# Fitting an antibody to a surface of mixed charge

How do you hold on to a surface that is acidic in one place, basic in another and greasy in between? That was the problem posed by our target, a bacterial calcium-binding protein. Its site combined a helical patch bearing carboxylates with strands where valines lay among charged side chains.

Here is the target sequence: MIEEATVDAYNDEEQASGFLTMIQDHLPCSFTALVVGEPVQVVGFDFGEPYETIVMAVCRRKGKRYKINVTTLEWPGPPPQGAEWIEAYRAWLRGT

And here is the starting antibody Fv: VH: QVQLQQPGAELVKPGASVKLSCKASGYLSRKSAFHWVKQRPGHGLEWIGEIPLYDGETNYNEKIQKKATLTADKSSSTAFMQLSSLTSEDSAVYYCARIRSARYVDVWGAGTTVTVSS VL: DILLTQSPAILSVSPGERVSFSCRASQSSNAEIHWYQQRTNGSPRLLIKYDIFPASGIPSRFSGSGSGTDFTLSINSVESEDIANYYCQQEPEGTITFGSGTKLEIK

This is the structural model for those sequences.
């Protein structure tokens, strides 16, 4: 999983872009997640401005859109399909 | 970075068929799919359909009657769209595109201009 | 079927003016709106994703707003390179839908 996400990537920015791609491709949106115990609708994934090395969840709550570090997401029930890619990203962050 | 390569132009006669290609360069995950978009001169953008590169079903815009057949070759990372029984209404630029499950187009090909004339 | 209607079809403004592009969905969905710029003889280019977030490399003069059925793309100070057609896009229930388009002209 980490190897697949980092194919042809030589630095942290390229590797983070690989994780964003895999997360975008494997986690179908939208779905409900928890952020500090509050339910939000995750509608997609993107980098945080201006830091391209940080993978963010694009969230909607009470009509507002905002980005949250993807590692902050918690699941109210079973993890969504593809959530193993977020776990791979967490593992990658621990190694860097 | 993924790039999508399309031939620039095709000139075809009415009633004929044409097969358009779209070759991807760069890494594609097993969830990758190709999308096709038509733009007639002076008109907007019309989604034709999508074809997964590996697994999954081809999905067509139900408003488009039996003009397009989508195929893909995973060994060459190439998608194809065959347009049959061409008329002047099929003269357009045809884009291939990558639309992530995140619902926006992030990569566009340069488009192939198809001209149907006698 | 959800239709995306962009109005007006043509906007004509002076350099430095603020301009707004309207996109209206025929019914509410839970899908987000994305915006594209297409210059003459060019491919479309992603400007705004998820209603409000600029794509990478997009100048700060571009912004998005709206929700429900009414969405707006804005340029706070129009430049000559902004002459183009602008399209909104949604994916309700797996069907990709583009708006009718608005052409921006500079006086």
């Amino acid at each position: 999983m980490i190897e697949e996400a980092t194919v042809d990537a030589y630095n942290d920015e390229e590797q983070a872009s690989g994780f964003l791609t895999m997360i975008q491709d494997h986690l179908p949106c939208s779905f409900t997640a928890l952020v500090v115990g509050e339910p939000v609708q995750v509608v997609g994934f993107d980098f945080g401005e201006p830091y391209e090395t940080i993978v963010m969840a694009v969230c909607r709550r009470k009509g507002k859109r905002y980005k949250i570090n993807v590692t902050t997401l918690e699941w109210p029930g079973p993890p969504p399909q593809g959530a193993e890619w977020i776990e791979a990203y967490r593992a990658w962050l621990r190694g860097t | 970075q993924v790039q999508l390569q399309q031939p620039g132009a095709e000139l075809v006669k009415p009633g004929a068929s044409v097969k358009l290609s779209c070759k991807a360069s760069g890494y594609l995950s097993r969830k990758s799919a190709f999308h096709w978009v038509k733009q007639r001169p002076g008109h907007g953008l019309e989604w034709i359909g999508e074809i997964p590169l590996y697994d999954g079903e081809t999905n067509y815009n139900e408003k488009i009657q039996k003009k397009a057949t989508l195929t893909a070759d995973k060994s060459s990372s190439t998608a194809f769209m065959q347009l049959s029984s061409l008329t002047s209404e099929d003269s357009a630029v045809y884009y291939c595109a990558r639309i992530r499950s995140a619902r926006y187009v992030d990569v566009w090909g340069a488009g192939t201009t198809v001209t149907v004339s006698s | 079927d959800i239709l995306l209607t962009q109005s007006p079809a043509i906007l004509s403004v002076s350099p430095g003016e603020r301009v707004s592009f309207s996109c209206r969905a025929s019914q509410s969905s839970n899908a987000e709106i994305h915006w594209y710029q297409q210059r003459t003889n060019g491919s479309p280019r992603l400007l705004i994703k998820y209603d409000i977030f600029p794509a990478s490399g997009i100048p700060s003069r571009f912004s998005g707003s709206g929700s429900g059925t009414d969405f707006t793309l804005s340029i706070n100070s129009v430049e000559s390179e902004d002459i183009a057609n602008y399209y909104c896009q949604q994916e309700p229930e797996g069907t990709i839908t583009f708006g009718s388009g608005t052409k921006l002209e500079i006086k």

Every structure and outcome I will describe was computed from a predicted interface, with nothing measured. Numbering runs sequentially along each chain. H: and L: mark the antibody's heavy and light chains, and unprefixed residues belong to the target.

At the start, the heavy chain faced the helical patch around Gln24 and Asp25, while the light chain covered the strands around Val43 and Arg65. A script chose the mutations, applying each set to the running best.

## H:A102N/L:E32V

Let's begin with H:A102N/L:E32V, which was disfavored by the calculation. In CDR-L1, L:Glu32 had rested against Val43 and formed salt bridges with Arg60 and Arg65. Valine kept only the nonpolar contact, so lost charge pairing was a likely cost. Neither residue at H:102 made a steady contact, although some heavy-chain contacts changed elsewhere. The starting design remained the running best.

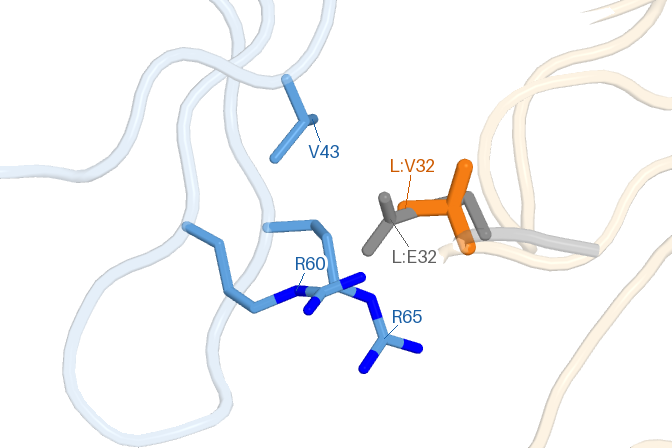
L:E32V is shown with the old side chain in gray, the new one in orange, and target residues Val43, Arg60 and Arg65 in blue. Here and below, any dashes link polar atoms that lie close in one sampled model; the text goes by what most predictions agree on, which may be fewer bonds.

## L:D51R/L:F53H

L:D51R/L:F53H was predicted to diminish binding sharply. In CDR-L2, L:Asp51 had paired with Arg65, and L:Phe53 had lain across Val58, Arg65, Tyr66 and Lys67. The variant could not be placed reliably, so I can only infer that facing arginine with arginine, making the ring smaller and more polar, or both did the damage.

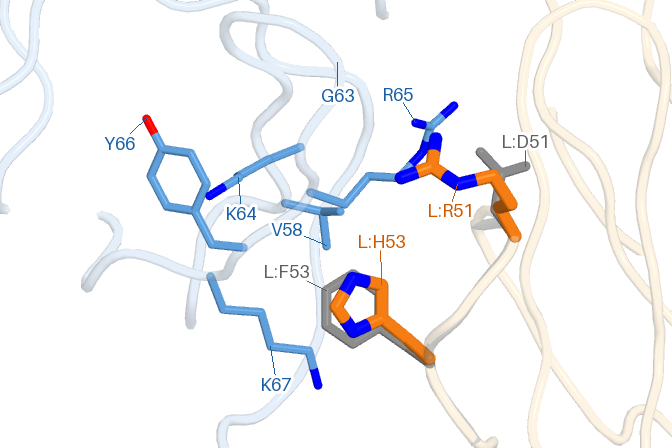
L:D51R/L:F53H is laid onto the earlier pose, near Val58, Arg65, Tyr66 and Lys67.

## H:K31N/L:E32P

H:K31N/L:E32P gave a large predicted loss. H:Lys31, in CDR-H1, had leaned on Asp25 and His26, and asparagine offered less reach and no charge. Proline removed the L:Glu32 carboxylate that served Arg60 and Arg65, and may have distorted the loop. With no dependable pose, the new contacts were unknown.

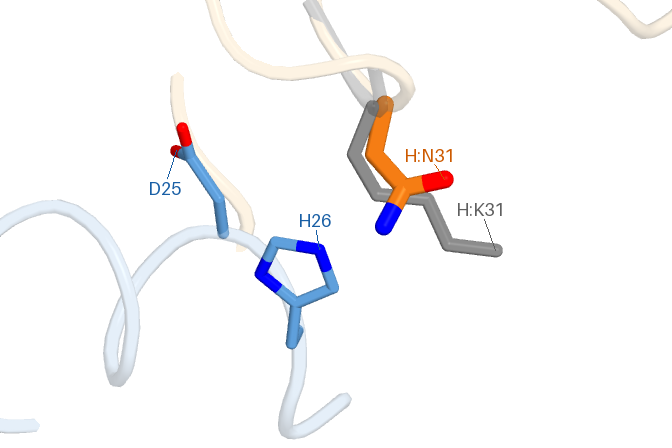
H:K31N is overlaid on the earlier pose beside Asp25 and His26.

## H:R30E/L:N30D

H:R30E/L:N30D was predicted to boost binding. L:Asn30 had only grazed Arg60, whereas aspartate settled against it with a salt bridge and a backbone hydrogen bond. Notice the chemistry: nearly the same shape, now with a complementary charge. That was a plausible source of the gain, since neither residue at H:30 made a steady contact here, but the mutations were not tested separately. Both entered the running best.

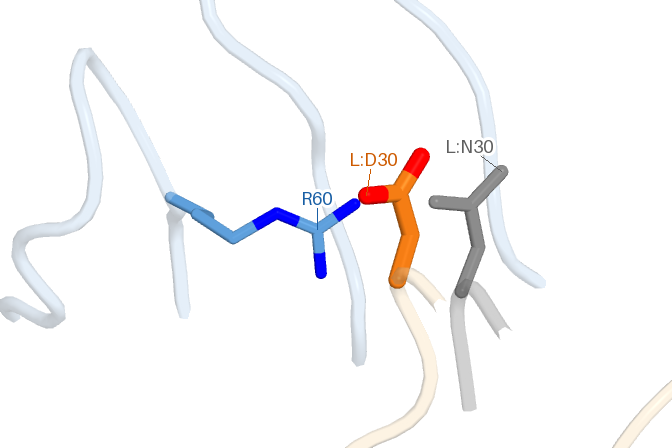
L:N30D is shown with Arg60.

## L:D30Q/L:K49R

The calculation strongly disfavored L:D30Q/L:K49R. Glutamine still hydrogen-bonded to Arg60 but gave up the salt bridge. In the framework, L:Arg49 preserved the lysine's salt bridge to Asp46 while bringing positive charge close to Lys67. Less attraction and more repulsion could both have contributed.

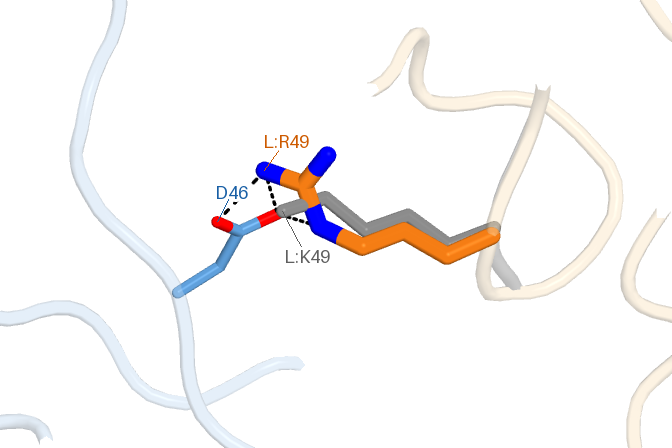
L:K49R appears beside Asp46.

## H:S29E/H:K31R

A large predicted loss followed H:S29E/H:K31R. Little H:Ser29 had nestled against Met22 and Asp25, hydrogen-bonding to the latter, while H:Lys31 met Asp25 and His26. No trustworthy pose emerged. Glutamate may have been repelled by Asp25, though the bulkier arginine could also have mattered.

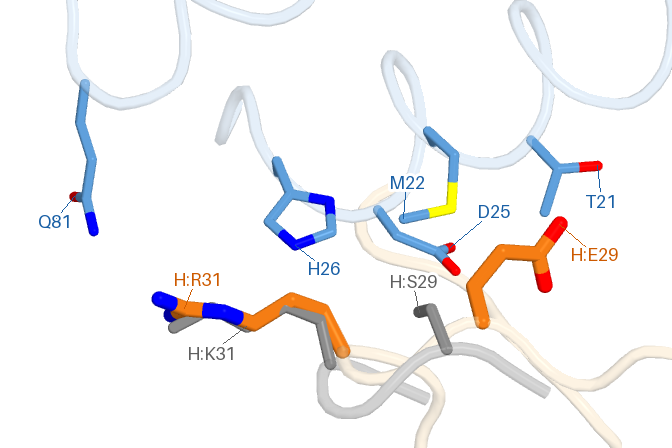
H:S29E/H:K31R is laid onto the earlier pose, with Thr21, Met22, Asp25 and His26.

## H:A102G/L:S29T

H:A102G/L:S29T was favored by the calculation and became the running best. In CDR-H3, H:Ala102 had brushed Val43 and Gly44, and glycine brushed only Val43. Position L:29 had no lasting contact before or after. Glycine might have let the loop relax, but the contacts did not explain this gain.

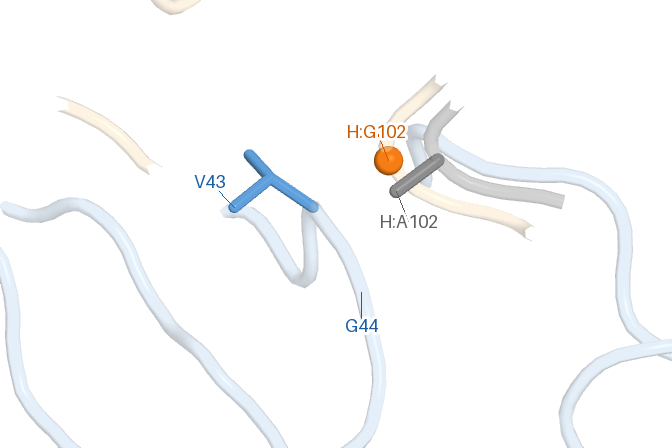
H:A102G is shown near Val43 and Gly44.

## H:K31F/H:S32T

H:K31F/H:S32T was predicted to diminish binding greatly. An aromatic ring replaced the flexible, positive lysine beside Asp25 and His26, and threonine added a methyl group where H:Ser32 had skimmed Asp25. The ring may have suited that polar patch poorly, but the variant's placement was too uncertain to tell.

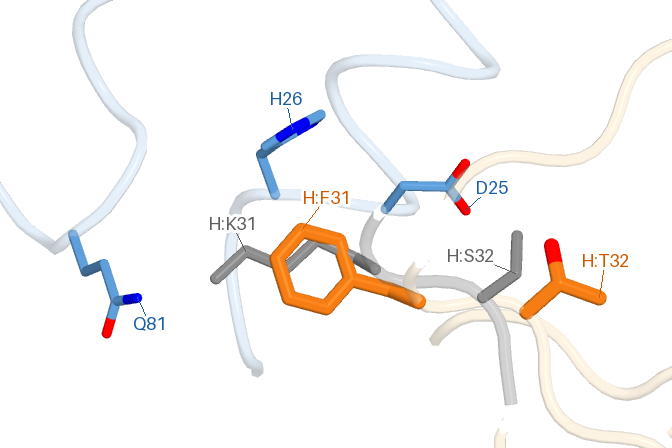
H:K31F/H:S32T appears with Asp25, His26 and Gln81.

## H:S29D/L:D51E

Next came H:S29D/L:D51E, a steep predicted loss. Aspartate put a negative charge where serine had hydrogen-bonded to Asp25. Glutamate kept the charge that paired L:Asp51 with Arg65, but on a longer arm. Without a reliable pose, repulsion and altered reach both remained conjectures.

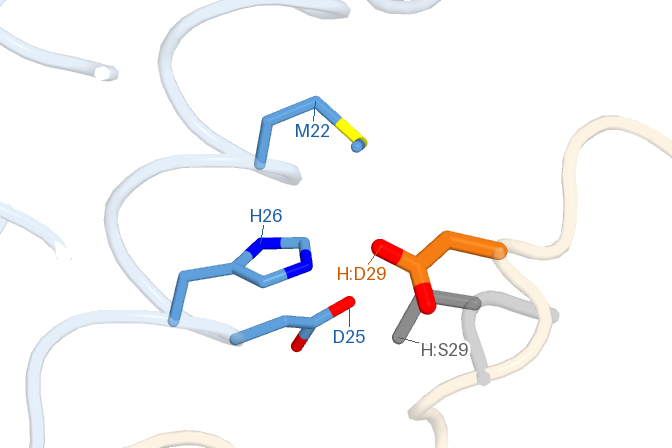
H:S29D is drawn with Met22, Asp25 and His26.

## H:S32T/L:I33N

H:S32T/L:I33N produced a predicted gain, and both mutations were carried forward. Threonine lost the serine's faint contact with Asp25, and neither residue at L:33 engaged the target steadily, so the contacts offered no explanation. Recall, though, that H:S32T had also accompanied H:K31F. Its acceptance here cast suspicion on that phenylalanine.

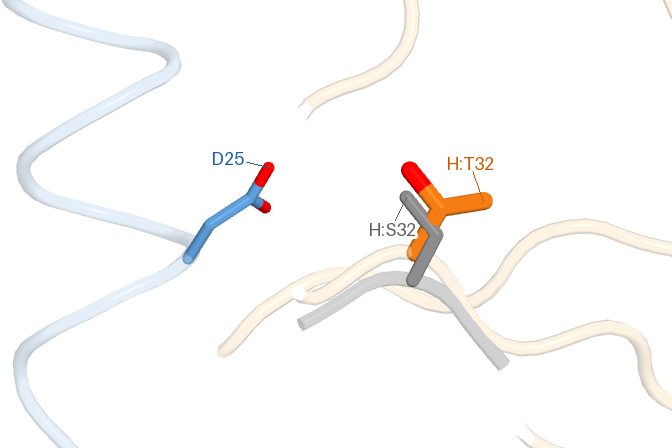
H:S32T is shown with Asp25.

## H:S29R/H:E30D

H:S29R/H:E30D was heavily disfavored by the calculation. Arginine reached the Ala5 backbone and lay against Thr21 and Met22, but abandoned the serine's hydrogen bond to Asp25. By now H:Glu30 hydrogen-bonded to His26 while sitting near the like-charged Glu4, and aspartate did the same. That made H:29 the likelier source of trouble.

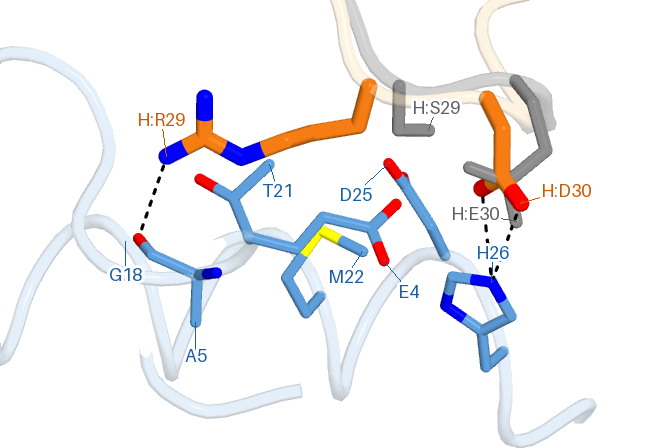
H:S29R/H:E30D appears among Glu4, Ala5, Thr21, Met22, Asp25 and His26.

## H:S101D/H:Y104F

H:S101D/H:Y104F was predicted to diminish binding. Both CDR-H3 residues had touched Gln24, the tyrosine only lightly. Aspartate hydrogen-bonded to the Phe45 backbone instead, and phenylalanine, lacking the hydroxyl, found no steady partner. Perhaps the new bond could not repay the cost of drawing a carboxylate out of water.

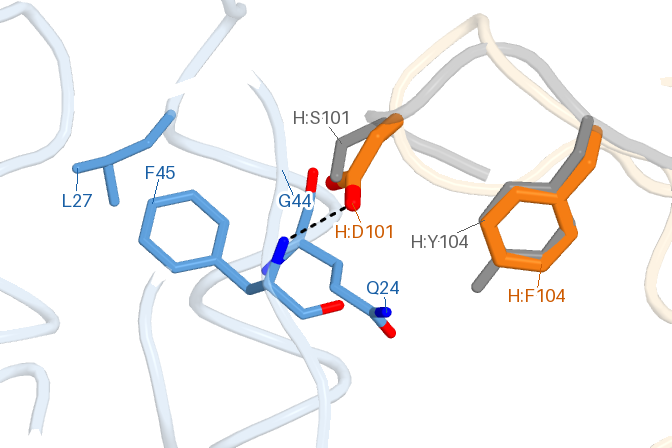
H:S101D/H:Y104F is shown with Gln24, Leu27, Gly44 and Phe45.

## H:S101Q/L:Y50R

With H:S101Q/L:Y50R came a large predicted loss. L:Tyr50 had covered Val43, Gly44 and Val58 and hydrogen-bonded to the Phe45 backbone. Arginine plausibly suited that nonpolar patch badly, especially with Arg65 nearby, and glutamine may have crowded Gln24. The modelled pose was too doubtful to check either idea.

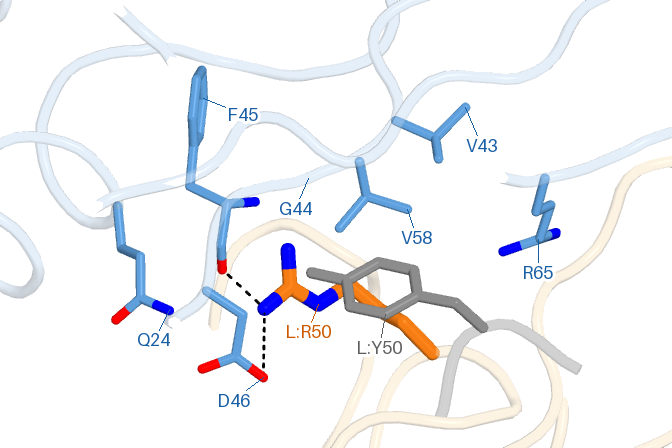
L:Y50R is drawn with Val43, Gly44, Phe45, Val58 and Arg65.

## H:E57V/L:I96V

H:E57V/L:I96V left predicted binding essentially unchanged and was not kept. These positions, in CDR-H2 and CDR-L3, made no consistent target contact in either form. Contacts reappeared elsewhere, including the L:Asp30 salt bridge to Arg60, which had lapsed in the running best, yet they brought no clear advantage.

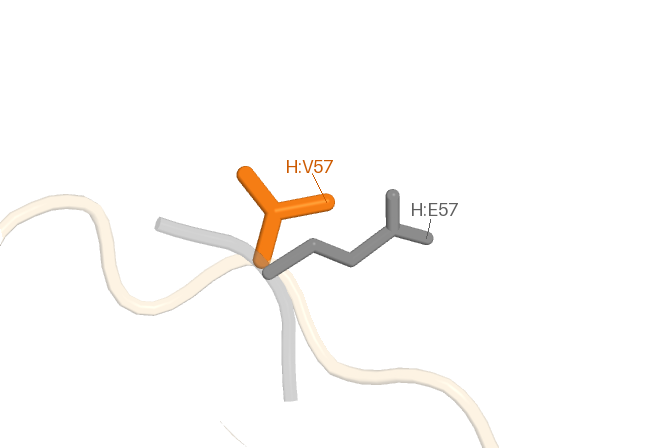
H:E57V is shown with no target residue close enough to draw.

## H:S29D/L:D30E

The calculation strongly disfavored H:S29D/L:D30E. H:Asp29 stayed against Met22 and Asp25, but the serine's hydrogen bond gave way to two negative charges side by side, and H:Glu30 let go of His26. L:Glu30 traded a backbone hydrogen bond with Arg60 for a salt bridge. I would suspect the repulsion at Asp25 first.

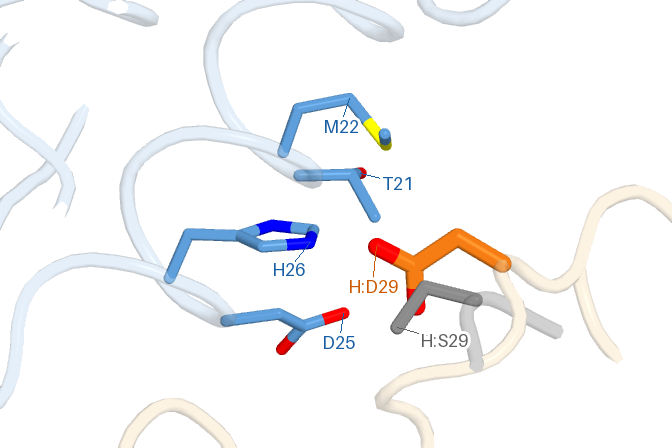
H:S29D appears beside Thr21, Met22, Asp25 and His26.

## L:E32W/L:K49Y

L:E32W/L:K49Y was predicted to diminish binding severely. Aromatic rings replaced the charges that had tied L:Glu32 to Arg60 and Arg65, and L:Lys49 to Asp46. The variant found no convincing placement, which suggested that extra nonpolar surface could not stand in for those salt bridges.

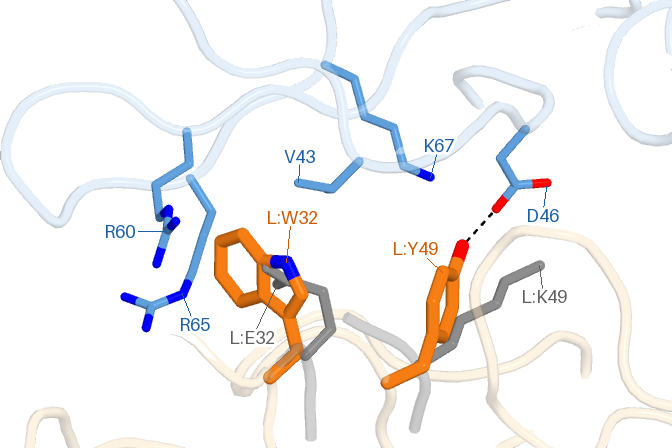
L:E32W/L:K49Y is shown with Val43, Asp46, Arg60, Arg65 and Lys67.

## H:S29H/H:S101A

For H:S29H/H:S101A, the predicted loss was large. Alanine preserved the contact with Gln24. Histidine, however, left Asp25, hydrogen-bonded to the backbone of Glu4 and Ala5, and touched Val7, Gly18, Thr21 and Met22. The antibody shifted, with H:Tyr27 gaining contacts while H:Glu30 lost His26 and H:Lys31 lost both Asp25 and His26. Apparently the new contacts were worth less than the old.

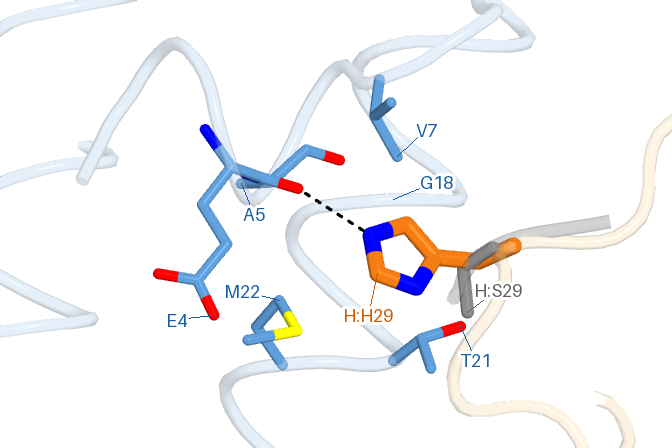
H:S29H is shown with the old binder laid onto the new pose, near Glu4, Ala5, Val7, Gly18, Thr21 and Met22.

## H:S29K/L:F53W

H:S29K/L:F53W was strongly disfavored by the calculation. Like arginine before it, lysine reached the Ala5 backbone and met Thr21 and Met22 while forfeiting Asp25. Tryptophan covered the same residues as L:Phe53. Elsewhere, H:Glu30 lost His26 and L:Ile52 lost Arg65. The pattern pointed toward H:29, without clearing the larger ring.

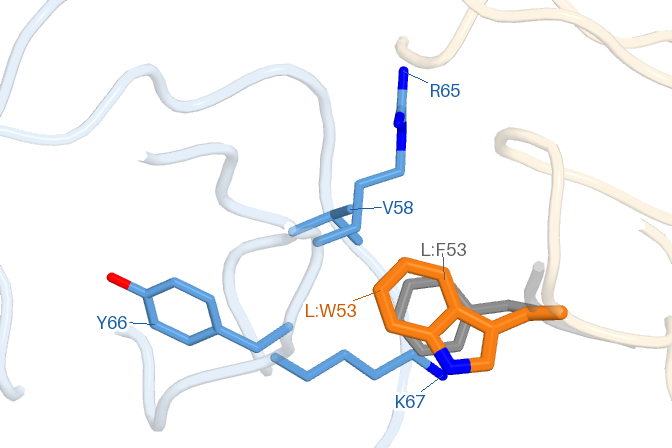
L:F53W appears with Val58, Arg65, Tyr66 and Lys67.

## H:R30E/H:S32T/H:A102G/L:S29T/L:N30D/L:I33N

That brings us to the overall best design: VH: QVQLQQPGAELVKPGASVKLSCKASGYLSEKTAFHWVKQRPGHGLEWIGEIPLYDGETNYNEKIQKKATLTADKSSSTAFMQLSSLTSEDSAVYYCARIRSGRYVDVWGAGTTVTVSS VL: DILLTQSPAILSVSPGERVSFSCRASQSTDAENHWYQQRTNGSPRLLIKYDIFPASGIPSRFSGSGSGTDFTLSINSVESEDIANYYCQQEPEGTITFGSGTKLEIK

Together, its six mutations gave a large predicted gain over the start, although confidence in the modelled interface was only moderate.

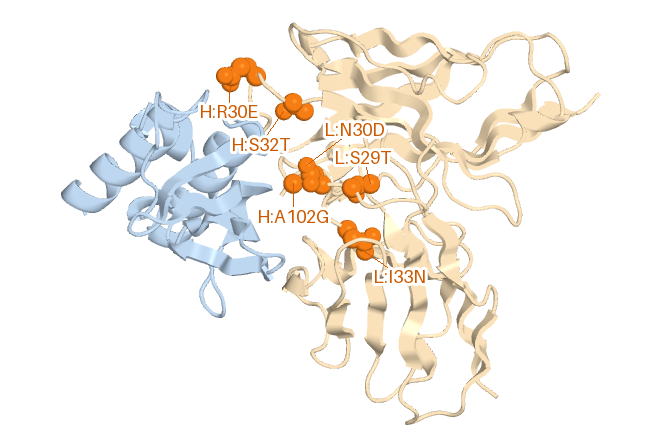
The final complex shows the target in pale blue and the binder in pale orange, with side chains that differ from the start as orange spheres.

So what did this target want? Along the strands, the predictions favored matched charges around aromatic rings: L:Glu32 facing Arg60 and Arg65, L:Asp51 facing Arg65, and L:Lys49 facing Asp46, with L:Tyr50 and L:Phe53 covering the surface around Val58. They also favored aspartate at L:30, though only its backbone hydrogen bond to Arg60 remained in the final model.

On the helical side, they favored attending to Asp25, through a salt bridge from H:Arg100, a flexible lysine at H:31 and a small hydrogen-bond donor at H:29. Every variant that replaced H:Ser29 suffered a large predicted loss, although each carried a second mutation. Some gains arose at positions with little direct contact, for reasons the contacts left open.

To follow these predictions, then, explore the edges of the interface, and avoid charge or bulk at H:29, the removal of salt-bridging side chains, and added positive charge near the target's basic strand.